# Mutating an antibody Fv against an actinomycete antitoxin

Target, an antitoxin from Actinomycetes: MASVTLSEFRGRQSDYIATAQREPVEITSRGARVRAVVVSPEFYRRALEAMEDQADVETAARARQERGSVSHDQLVEQLGG

Starting Fv: VH: EVQLVESGGGLVQPGGSLRLSCAASGFSIYLKPMHWVRQAPGKGLEWVGWINPRKDKTDYADSVKGRFTISADTSKNTAYLQMNSLRAEDTAVYYCARLYVGLDYWGQGTLVTVSS VL: DIQMTQSPSSLSASVGDRVTITCRASQDIDDDLAWYQQKPGKAPKLLIYSASTLYSGVPSRFSGSGSGTDFTLTISSLQPEDFATYYCQQDEDSQYTFGQGTKVEIK

The site comprised the target's N-terminal Met1 to Ser3, the strand residues Glu26 and Arg35, the loop from Ser29 to Val34, and Gly81. Binder residues carry H: or L: for the heavy or light chain, numbered sequentially along each; target residues have no prefix. Every binding verdict was a prediction from a modelled interface, with neither structures nor outcomes measured. Each mutant was compared with its parent sequence, the best design up to that point.

## H:leucine 99 to glutamine, L:glutamate 92 to glutamine

With both glutamines present, predicted binding appeared diminished, and the pair was dropped. H:Leu99 had rested against Arg33, and L:Glu92 had formed a salt bridge with Arg30. The mutant could not be placed reliably, and neither mutation could be blamed alone.

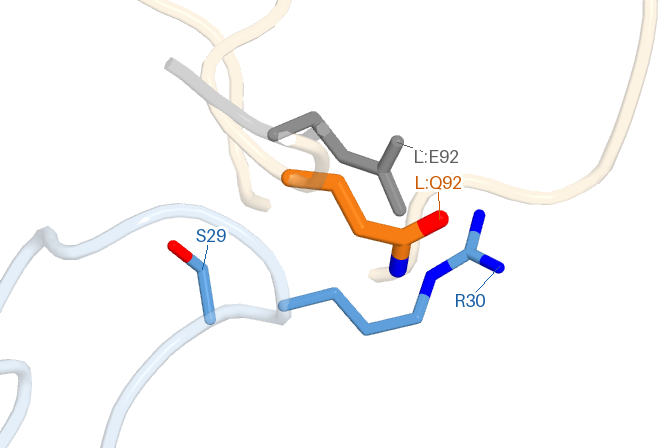
L:glutamate 92 to glutamine near Ser29 and Arg30, with the old side chain gray, the new orange and target residues blue. These views use one predicted model apiece and draw its polar contacts as dashes; the discussion ignores those that don't recur across predictions.

## H:leucine 31 to tyrosine

Against the parent sequence, this tyrosine mutant was computed to be equivalent. The CDR-H1 leucine had lacked a steady contact, whereas the ring lay against Met1. Elsewhere, L:Tyr96 gained a hydrogen bond to the Arg33 backbone, and Asp73 paired with H:Arg98 but approached the like-charged H:Asp104. The leucine stayed.

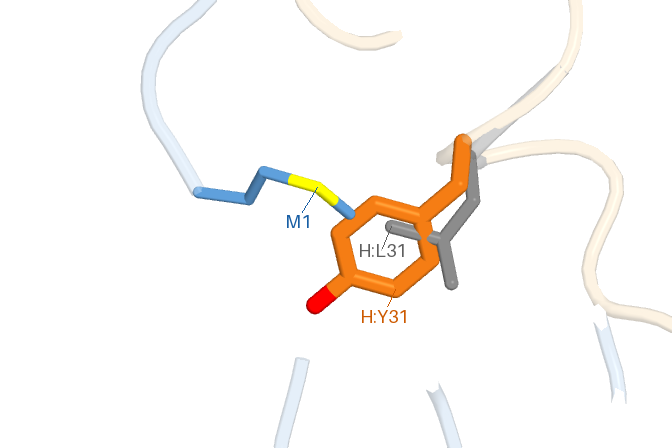
H:leucine 31 to tyrosine beside Met1, with the old binder superposed on the new pose.

## L:serine 94 to proline

The proline mutant was a stronger predicted binder and became the parent sequence. In CDR-L3, serine had only grazed Gly31; proline packed against Arg30. L:Asp93 gained a salt bridge to Arg30 and H:Leu99 reached Ala32, although the H:Val101 backbone lost its hydrogen bond to Arg33. Proline restricts the backbone and may have steadied a loop shape that suited Arg30.

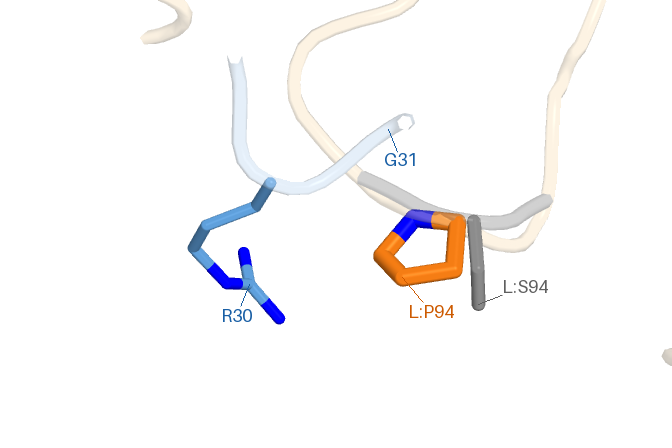
L:serine 94 to proline near Arg30 and Gly31, with the old binder superposed on the new pose.

## H:tyrosine 100 to phenylalanine

The phenylalanine mutant was no different in modelled binding and was set aside. At this CDR-H3 position, both residues packed against Val34 and made a main-chain hydrogen bond with it, suggesting that the hydroxyl contributed little.

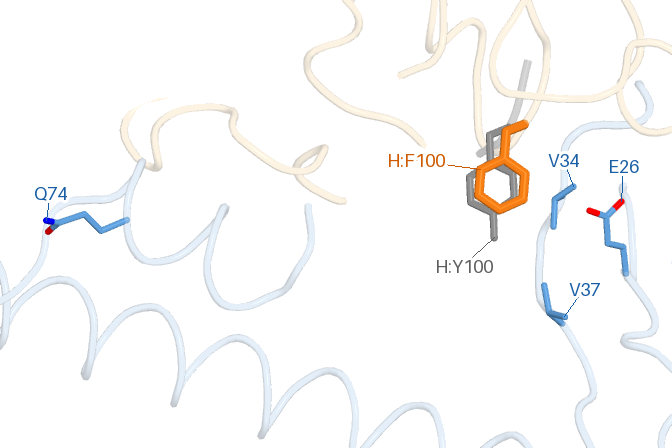
H:tyrosine 100 to phenylalanine among Glu26, Val34, Val37 and Gln74.

## H:arginine 98 to glycine

Glycine here was predicted to be severely detrimental, and the arginine stayed. H:Arg98 had held no steady target contact, yet the mutant had no convincing bound arrangement. Perhaps the arginine supported CDR-H3 from its base and flexible glycine loosened the loop.

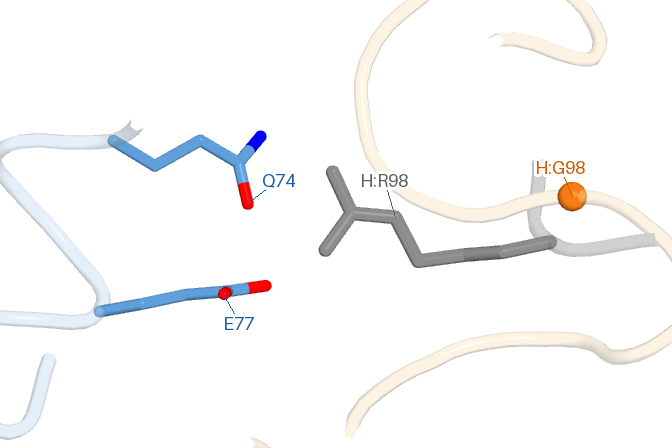
H:arginine 98 to glycine near Gln74 and Glu77, with the mutant superposed on the earlier pose.

## H:lysine 32 to arginine

Arginine at this CDR-H1 position probably improved binding, as modelled, and was carried forward. Lysine had found no lasting partner, but arginine formed a salt bridge with Glu26, plausibly through its longer reach and broad guanidinium group. L:Asp31 also gained a salt bridge to Arg33, and L:Asp91 a main-chain hydrogen bond with Gly31.

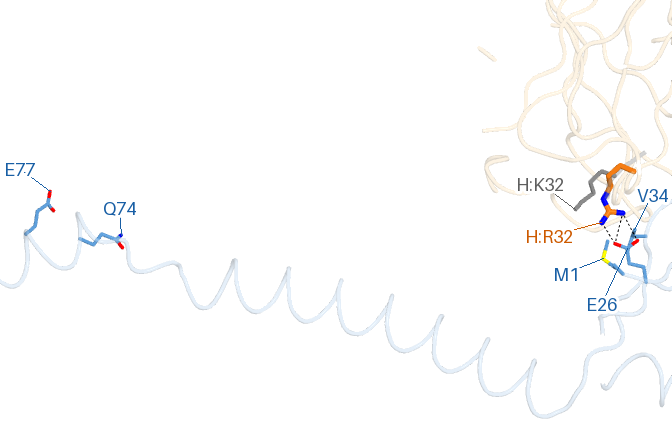
H:lysine 32 to arginine with Met1, Glu26, Val34, Gln74 and Glu77.

## L:glutamate 92 to leucine

With leucine here, predicted binding appeared unaffected, so the glutamate stayed. The Arg30 salt bridge gave way to a main-chain hydrogen bond with Gly31. New packing of H:Trp50 on Ala32 and L:Pro94 on Gly31 may have offset the loss of L:Asp91's hydrogen bonds to Ser29 and Gly31 and L:Asp93's bridge to Arg30.

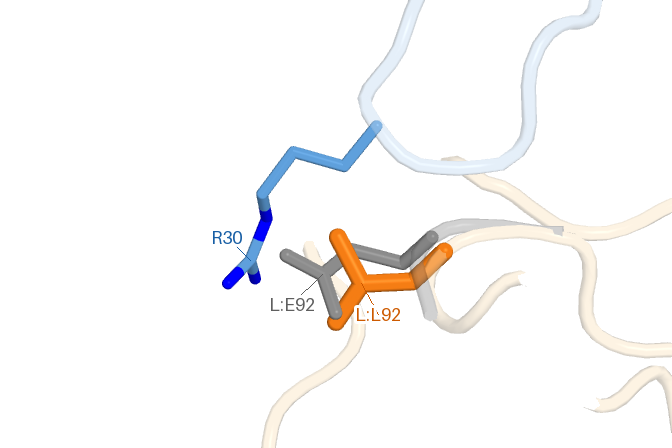
L:glutamate 92 to leucine beside Arg30.

## H:leucine 31 to tyrosine, H:tyrosine 100 to phenylalanine, L:glutamate 92 to tryptophan

Against the parent sequence, this triple mutant was computed to be stronger, and all three mutations were kept. H:Tyr31 added packing on Met1, while H:Phe100 preserved the Val34 contacts. L:Trp92 replaced the Arg30 salt bridge with packing, as suits an indole beside a cation, and made a main-chain hydrogen bond with Gly31. H:Lys55 settled against Ser3 and L:Pro94 against Gly31, though L:Asp91 released Ser29.

Both heavy-chain mutations had been neutral singly in earlier backgrounds, but tryptophan was never tried alone, so the credit belonged to the combination.

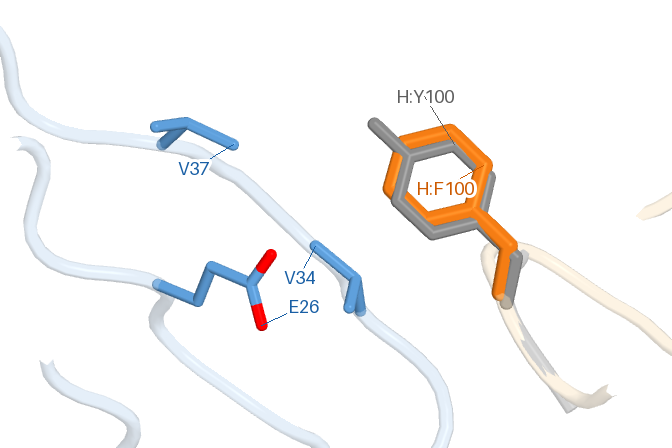
H:tyrosine 100 to phenylalanine with Glu26, Val34 and Val37.

## H:arginine 54 to phenylalanine, L:proline 94 to histidine

This double mutant was a weaker predicted binder and was discarded. In CDR-H2, H:Arg54 had touched Ala2 and hydrogen-bonded to the Met1 backbone; phenylalanine lay against Ala2 and Ser3 but could not supply that bond. Histidine merely brushed Gly31, where proline had packed against Arg30 and Gly31. The L:Asp91 bond to Gly31 and L:Asp93 bridge to Arg30 also disappeared. Either mutation could have been responsible.

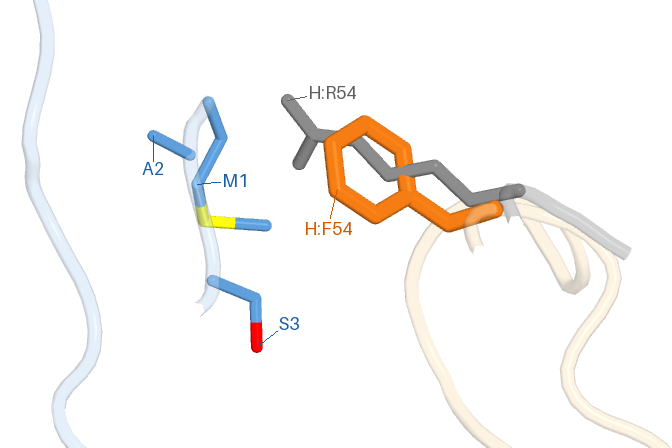
H:arginine 54 to phenylalanine beside Met1, Ala2 and Ser3.

## H:isoleucine 29 to valine

The valine mutant was no different in modelled binding and was not kept. Neither residue steadily engaged the target. Elsewhere, H:Trp50 met Ala32, while L:Asp93 lost its Arg30 bridge and L:Pro94 its Gly31 packing.

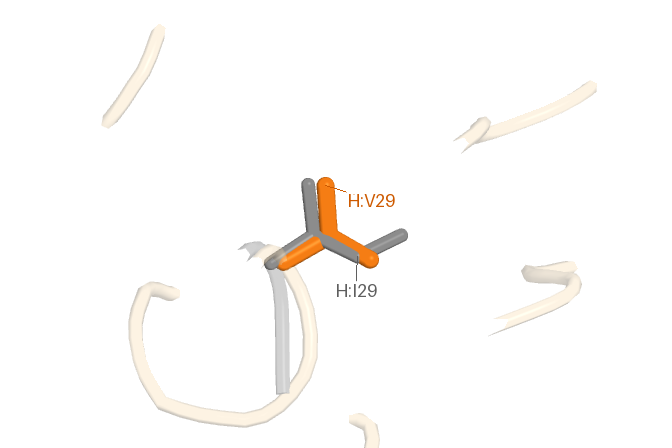
H:isoleucine 29 to valine, with the old binder superposed on the new pose and no target residue near enough to draw.

## H:phenylalanine 100 to valine

Valine here was predicted to be detrimental, and phenylalanine stayed. The hydrogen bond and packing with Val34 both survived, and only L:Pro94's contact with Gly31 was lost, so the contacts explained little. An aromatic ring may have covered Val34 more fully than a short, branched side chain.

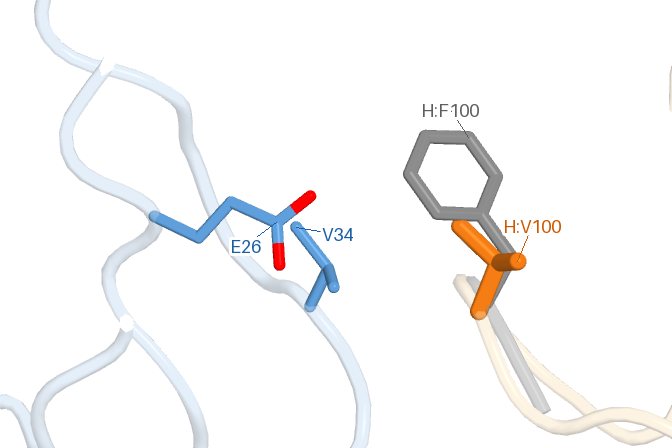
H:phenylalanine 100 to valine near Glu26 and Val34.

## H:arginine 32 to lysine, H:phenylalanine 100 to tyrosine, L:tryptophan 92 to glutamate

These three reversions probably impaired binding, by a large computed margin, and were rejected. H:Lys32 lost the Glu26 bridge, H:Tyr100 still held Val34, and L:Glu92 traded packing on Arg30 for a salt bridge and a main-chain hydrogen bond. L:Asp31 released Arg33, L:Asp32 gained Arg35, and L:Asp91's backbone bond moved from Gly31 to Ser29. The new polar contacts apparently could not repay the combined losses.

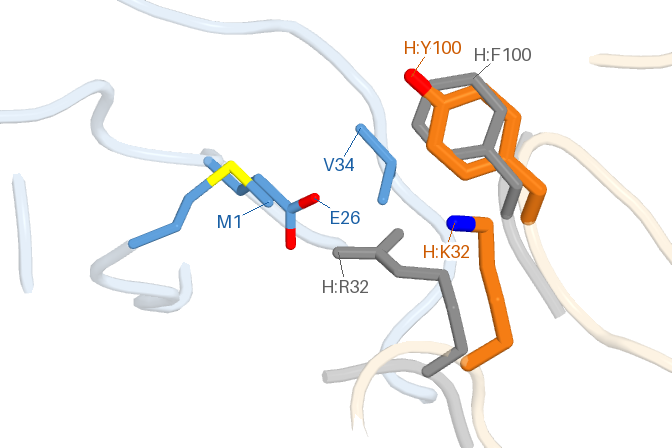
H:phenylalanine 100 to tyrosine and H:arginine 32 to lysine with Met1, Glu26 and Val34.

## H:arginine 54 to alanine, L:aspartate 31 to glutamate

With both mutations present, predicted binding appeared unaffected, and the parent sequence stood. Alanine gave up the Met1 and Ala2 contacts, and glutamate only skimmed Arg33, with which aspartate had formed a salt bridge. Those contacts therefore seemed dispensable.

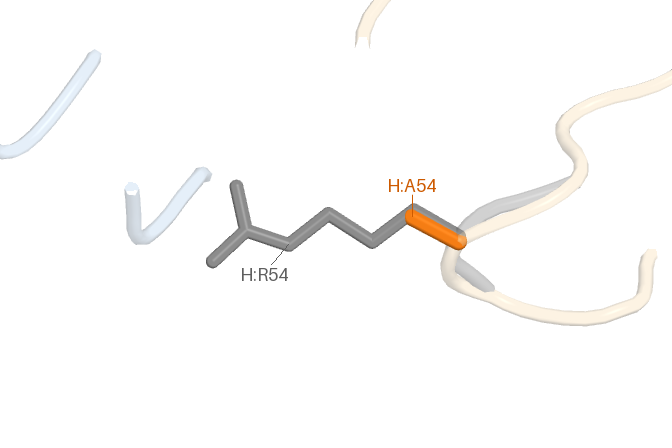
H:arginine 54 to alanine, with the old binder superposed on the new pose and no target residue near enough to draw.

## H:arginine 54 to glutamine, L:glutamine 95 to arginine

Against the parent sequence, this double mutant was predicted to be stronger, and both mutations were adopted. H:Gln54 kept the hydrogen bond to the Met1 backbone without arginine's packing on Ala2. Neither L:Gln95 nor L:Arg95 made a steady target contact. The contacts did not explain the gain, and neither mutation was tested separately.

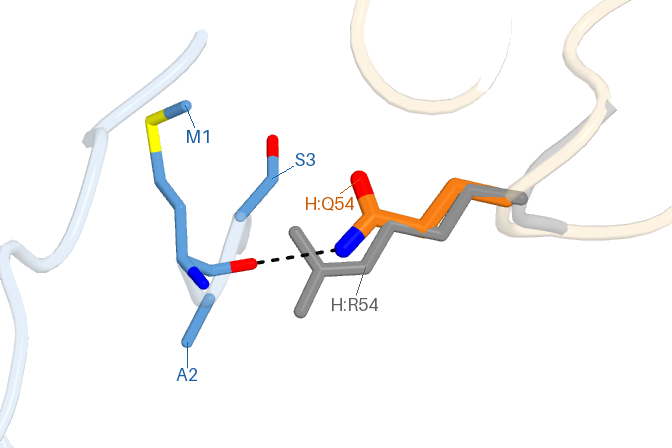
H:arginine 54 to glutamine beside Met1, Ala2 and Ser3.

## L:tyrosine 96 to threonine

The threonine mutant was an equally effective predicted binder and was not taken forward. Tyrosine had lain against Gly31 and hydrogen-bonded to its backbone; threonine did neither, and L:Asp91 also lost its Gly31 bond. These contacts apparently added little overall.

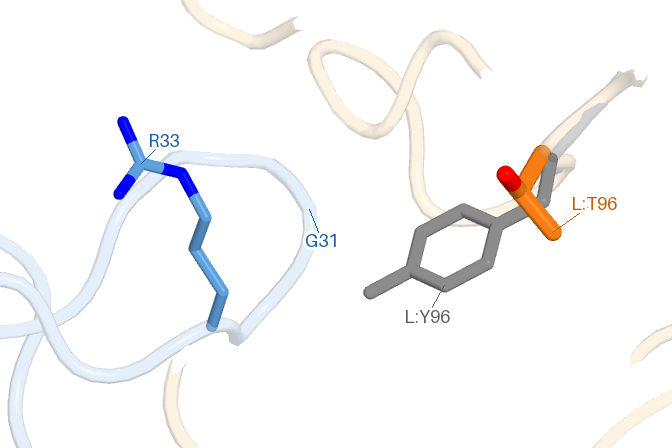
L:tyrosine 96 to threonine near Gly31 and Arg33.

## H:arginine 32 to proline, L:tyrosine 49 to phenylalanine, L:aspartate 91 to serine

This triple mutant was a far weaker binder in the model and was dropped. Proline abolished the Glu26 bridge. L:Ser91 offered just a hydrogen bond to Arg33, where aspartate had provided a salt bridge, packing and a backbone bond with Gly31. The framework residue L:Phe49, like the tyrosine, scarcely reached Arg33. L:Asp31 gained a bridge to Arg35, but H:Gln54 lost Met1 and L:Pro94 lost Arg30. Removing charge pairs at both Glu26 and Arg33 was a plausible cause.

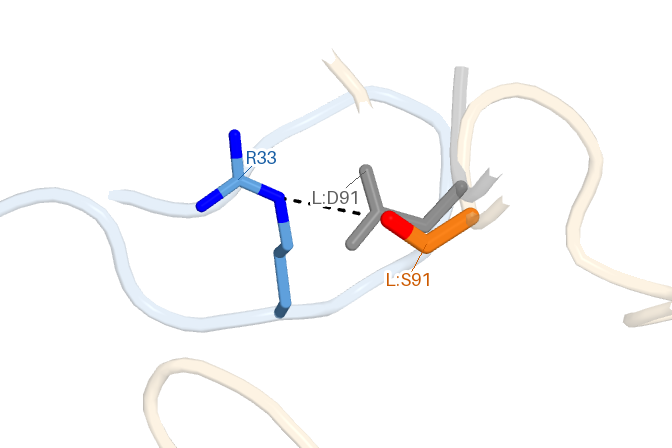
L:aspartate 91 to serine beside Arg33.

## H:lysine 55 to arginine, H:leucine 99 to glutamate, H:phenylalanine 100 to asparagine

Together these mutations were predicted to be severely detrimental, and none was kept. H:Lys55 had engaged Ser3, while H:Leu99 and H:Phe100 had covered Ala32 to Val34. No trustworthy complex emerged for the mutant. Making that hydrophobic CDR-H3 pair polar was a likely cause, though H:Arg55 may have contributed.

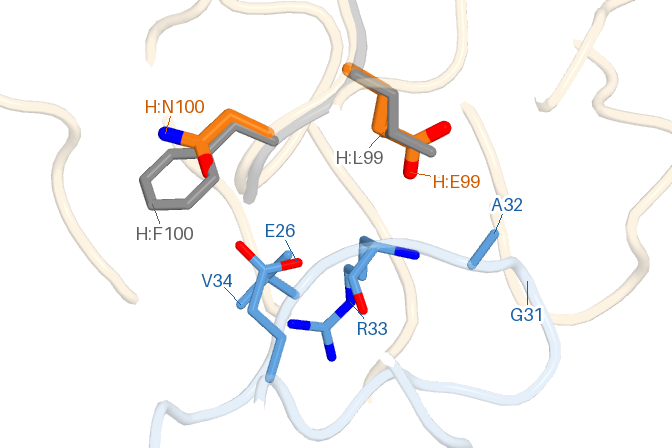
H:leucine 99 to glutamate and H:phenylalanine 100 to asparagine near Glu26 and Gly31 to Val34, with the mutant superposed on the earlier pose.

## H:leucine 99 to arginine

Arginine here probably impaired binding, by a large predicted margin, and leucine stayed. Leucine had nestled against Ala32 and Arg33, whereas the mutant could not be positioned with confidence. Repulsion from Arg33 was possible, but the mutants carrying glutamine or glutamate here, alongside other mutations, had also fared poorly. Lost hydrophobic packing was the simpler shared explanation.

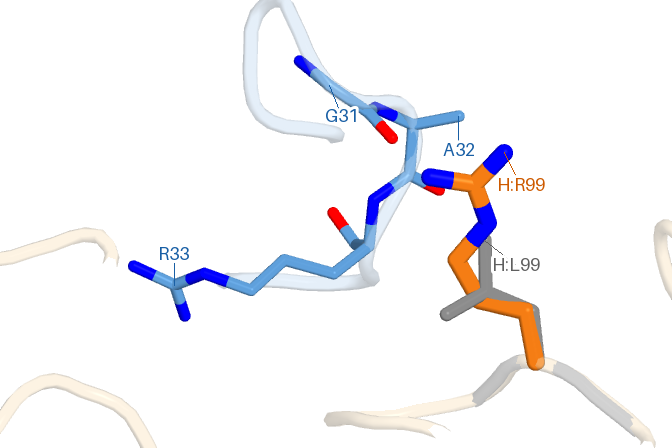
H:leucine 99 to arginine near Gly31, Ala32 and Arg33, with the mutant superposed on the earlier pose.

## The final design and what the predictions favored

The best sequence overall: VH: EVQLVESGGGLVQPGGSLRLSCAASGFSIYYRPMHWVRQAPGKGLEWVGWINPQKDKTDYADSVKGRFTISADTSKNTAYLQMNSLRAEDTAVYYCARLFVGLDYWGQGTLVTVSS VL: DIQMTQSPSSLSASVGDRVTITCRASQDIDDDLAWYQQKPGKAPKLLIYSASTLYSGVPSRFSGSGSGTDFTLTISSLQPEDFATYYCQQDWDPRYTFGQGTKVEIK

It carried H:Tyr31, H:Arg32, H:Gln54, H:Phe100, L:Trp92, L:Pro94 and L:Arg95. Its predicted binding was far better than that of the starting Fv, with moderate confidence in the modelled interface.

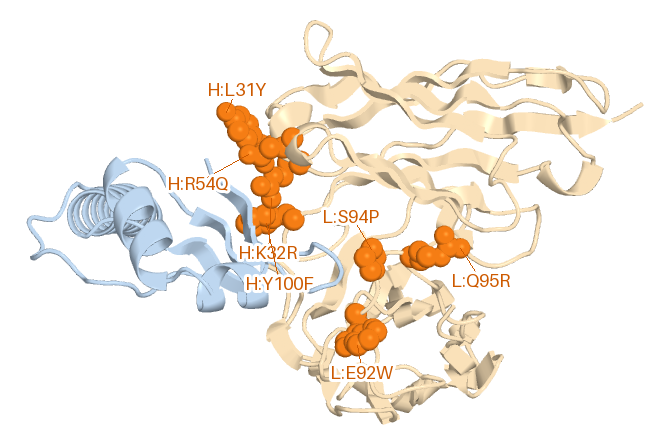
The final complex, with the target pale blue, the binder pale orange and side chains that differ from the start as orange spheres.

The predictions favored a binder that gripped the Arg30 to Val34 loop with both nonpolar surface and complementary charge. That meant leucine at H:99 against Ala32 and Arg33, an aromatic ring at H:100 over Val34, and acidic L:Asp32 and L:Asp91 around Arg33. At Arg30 they favored packing by L:Pro94 and, within a combination, L:Trp92. Beyond the loop, they preferred arginine to lysine at H:32 for reaching Glu26.

H:Tyr31, H:Gln54 and H:Lys55 held the N-terminus, although the Met1 contacts seemed less critical, as did those of L:Asp31 and L:Tyr96. The predictions argued against polar or charged residues at H:99, a small side chain at H:100, losing the H:Arg32 and L:Asp91 salt bridges together, and glycine in place of H:Arg98, which mattered even without a steady target contact.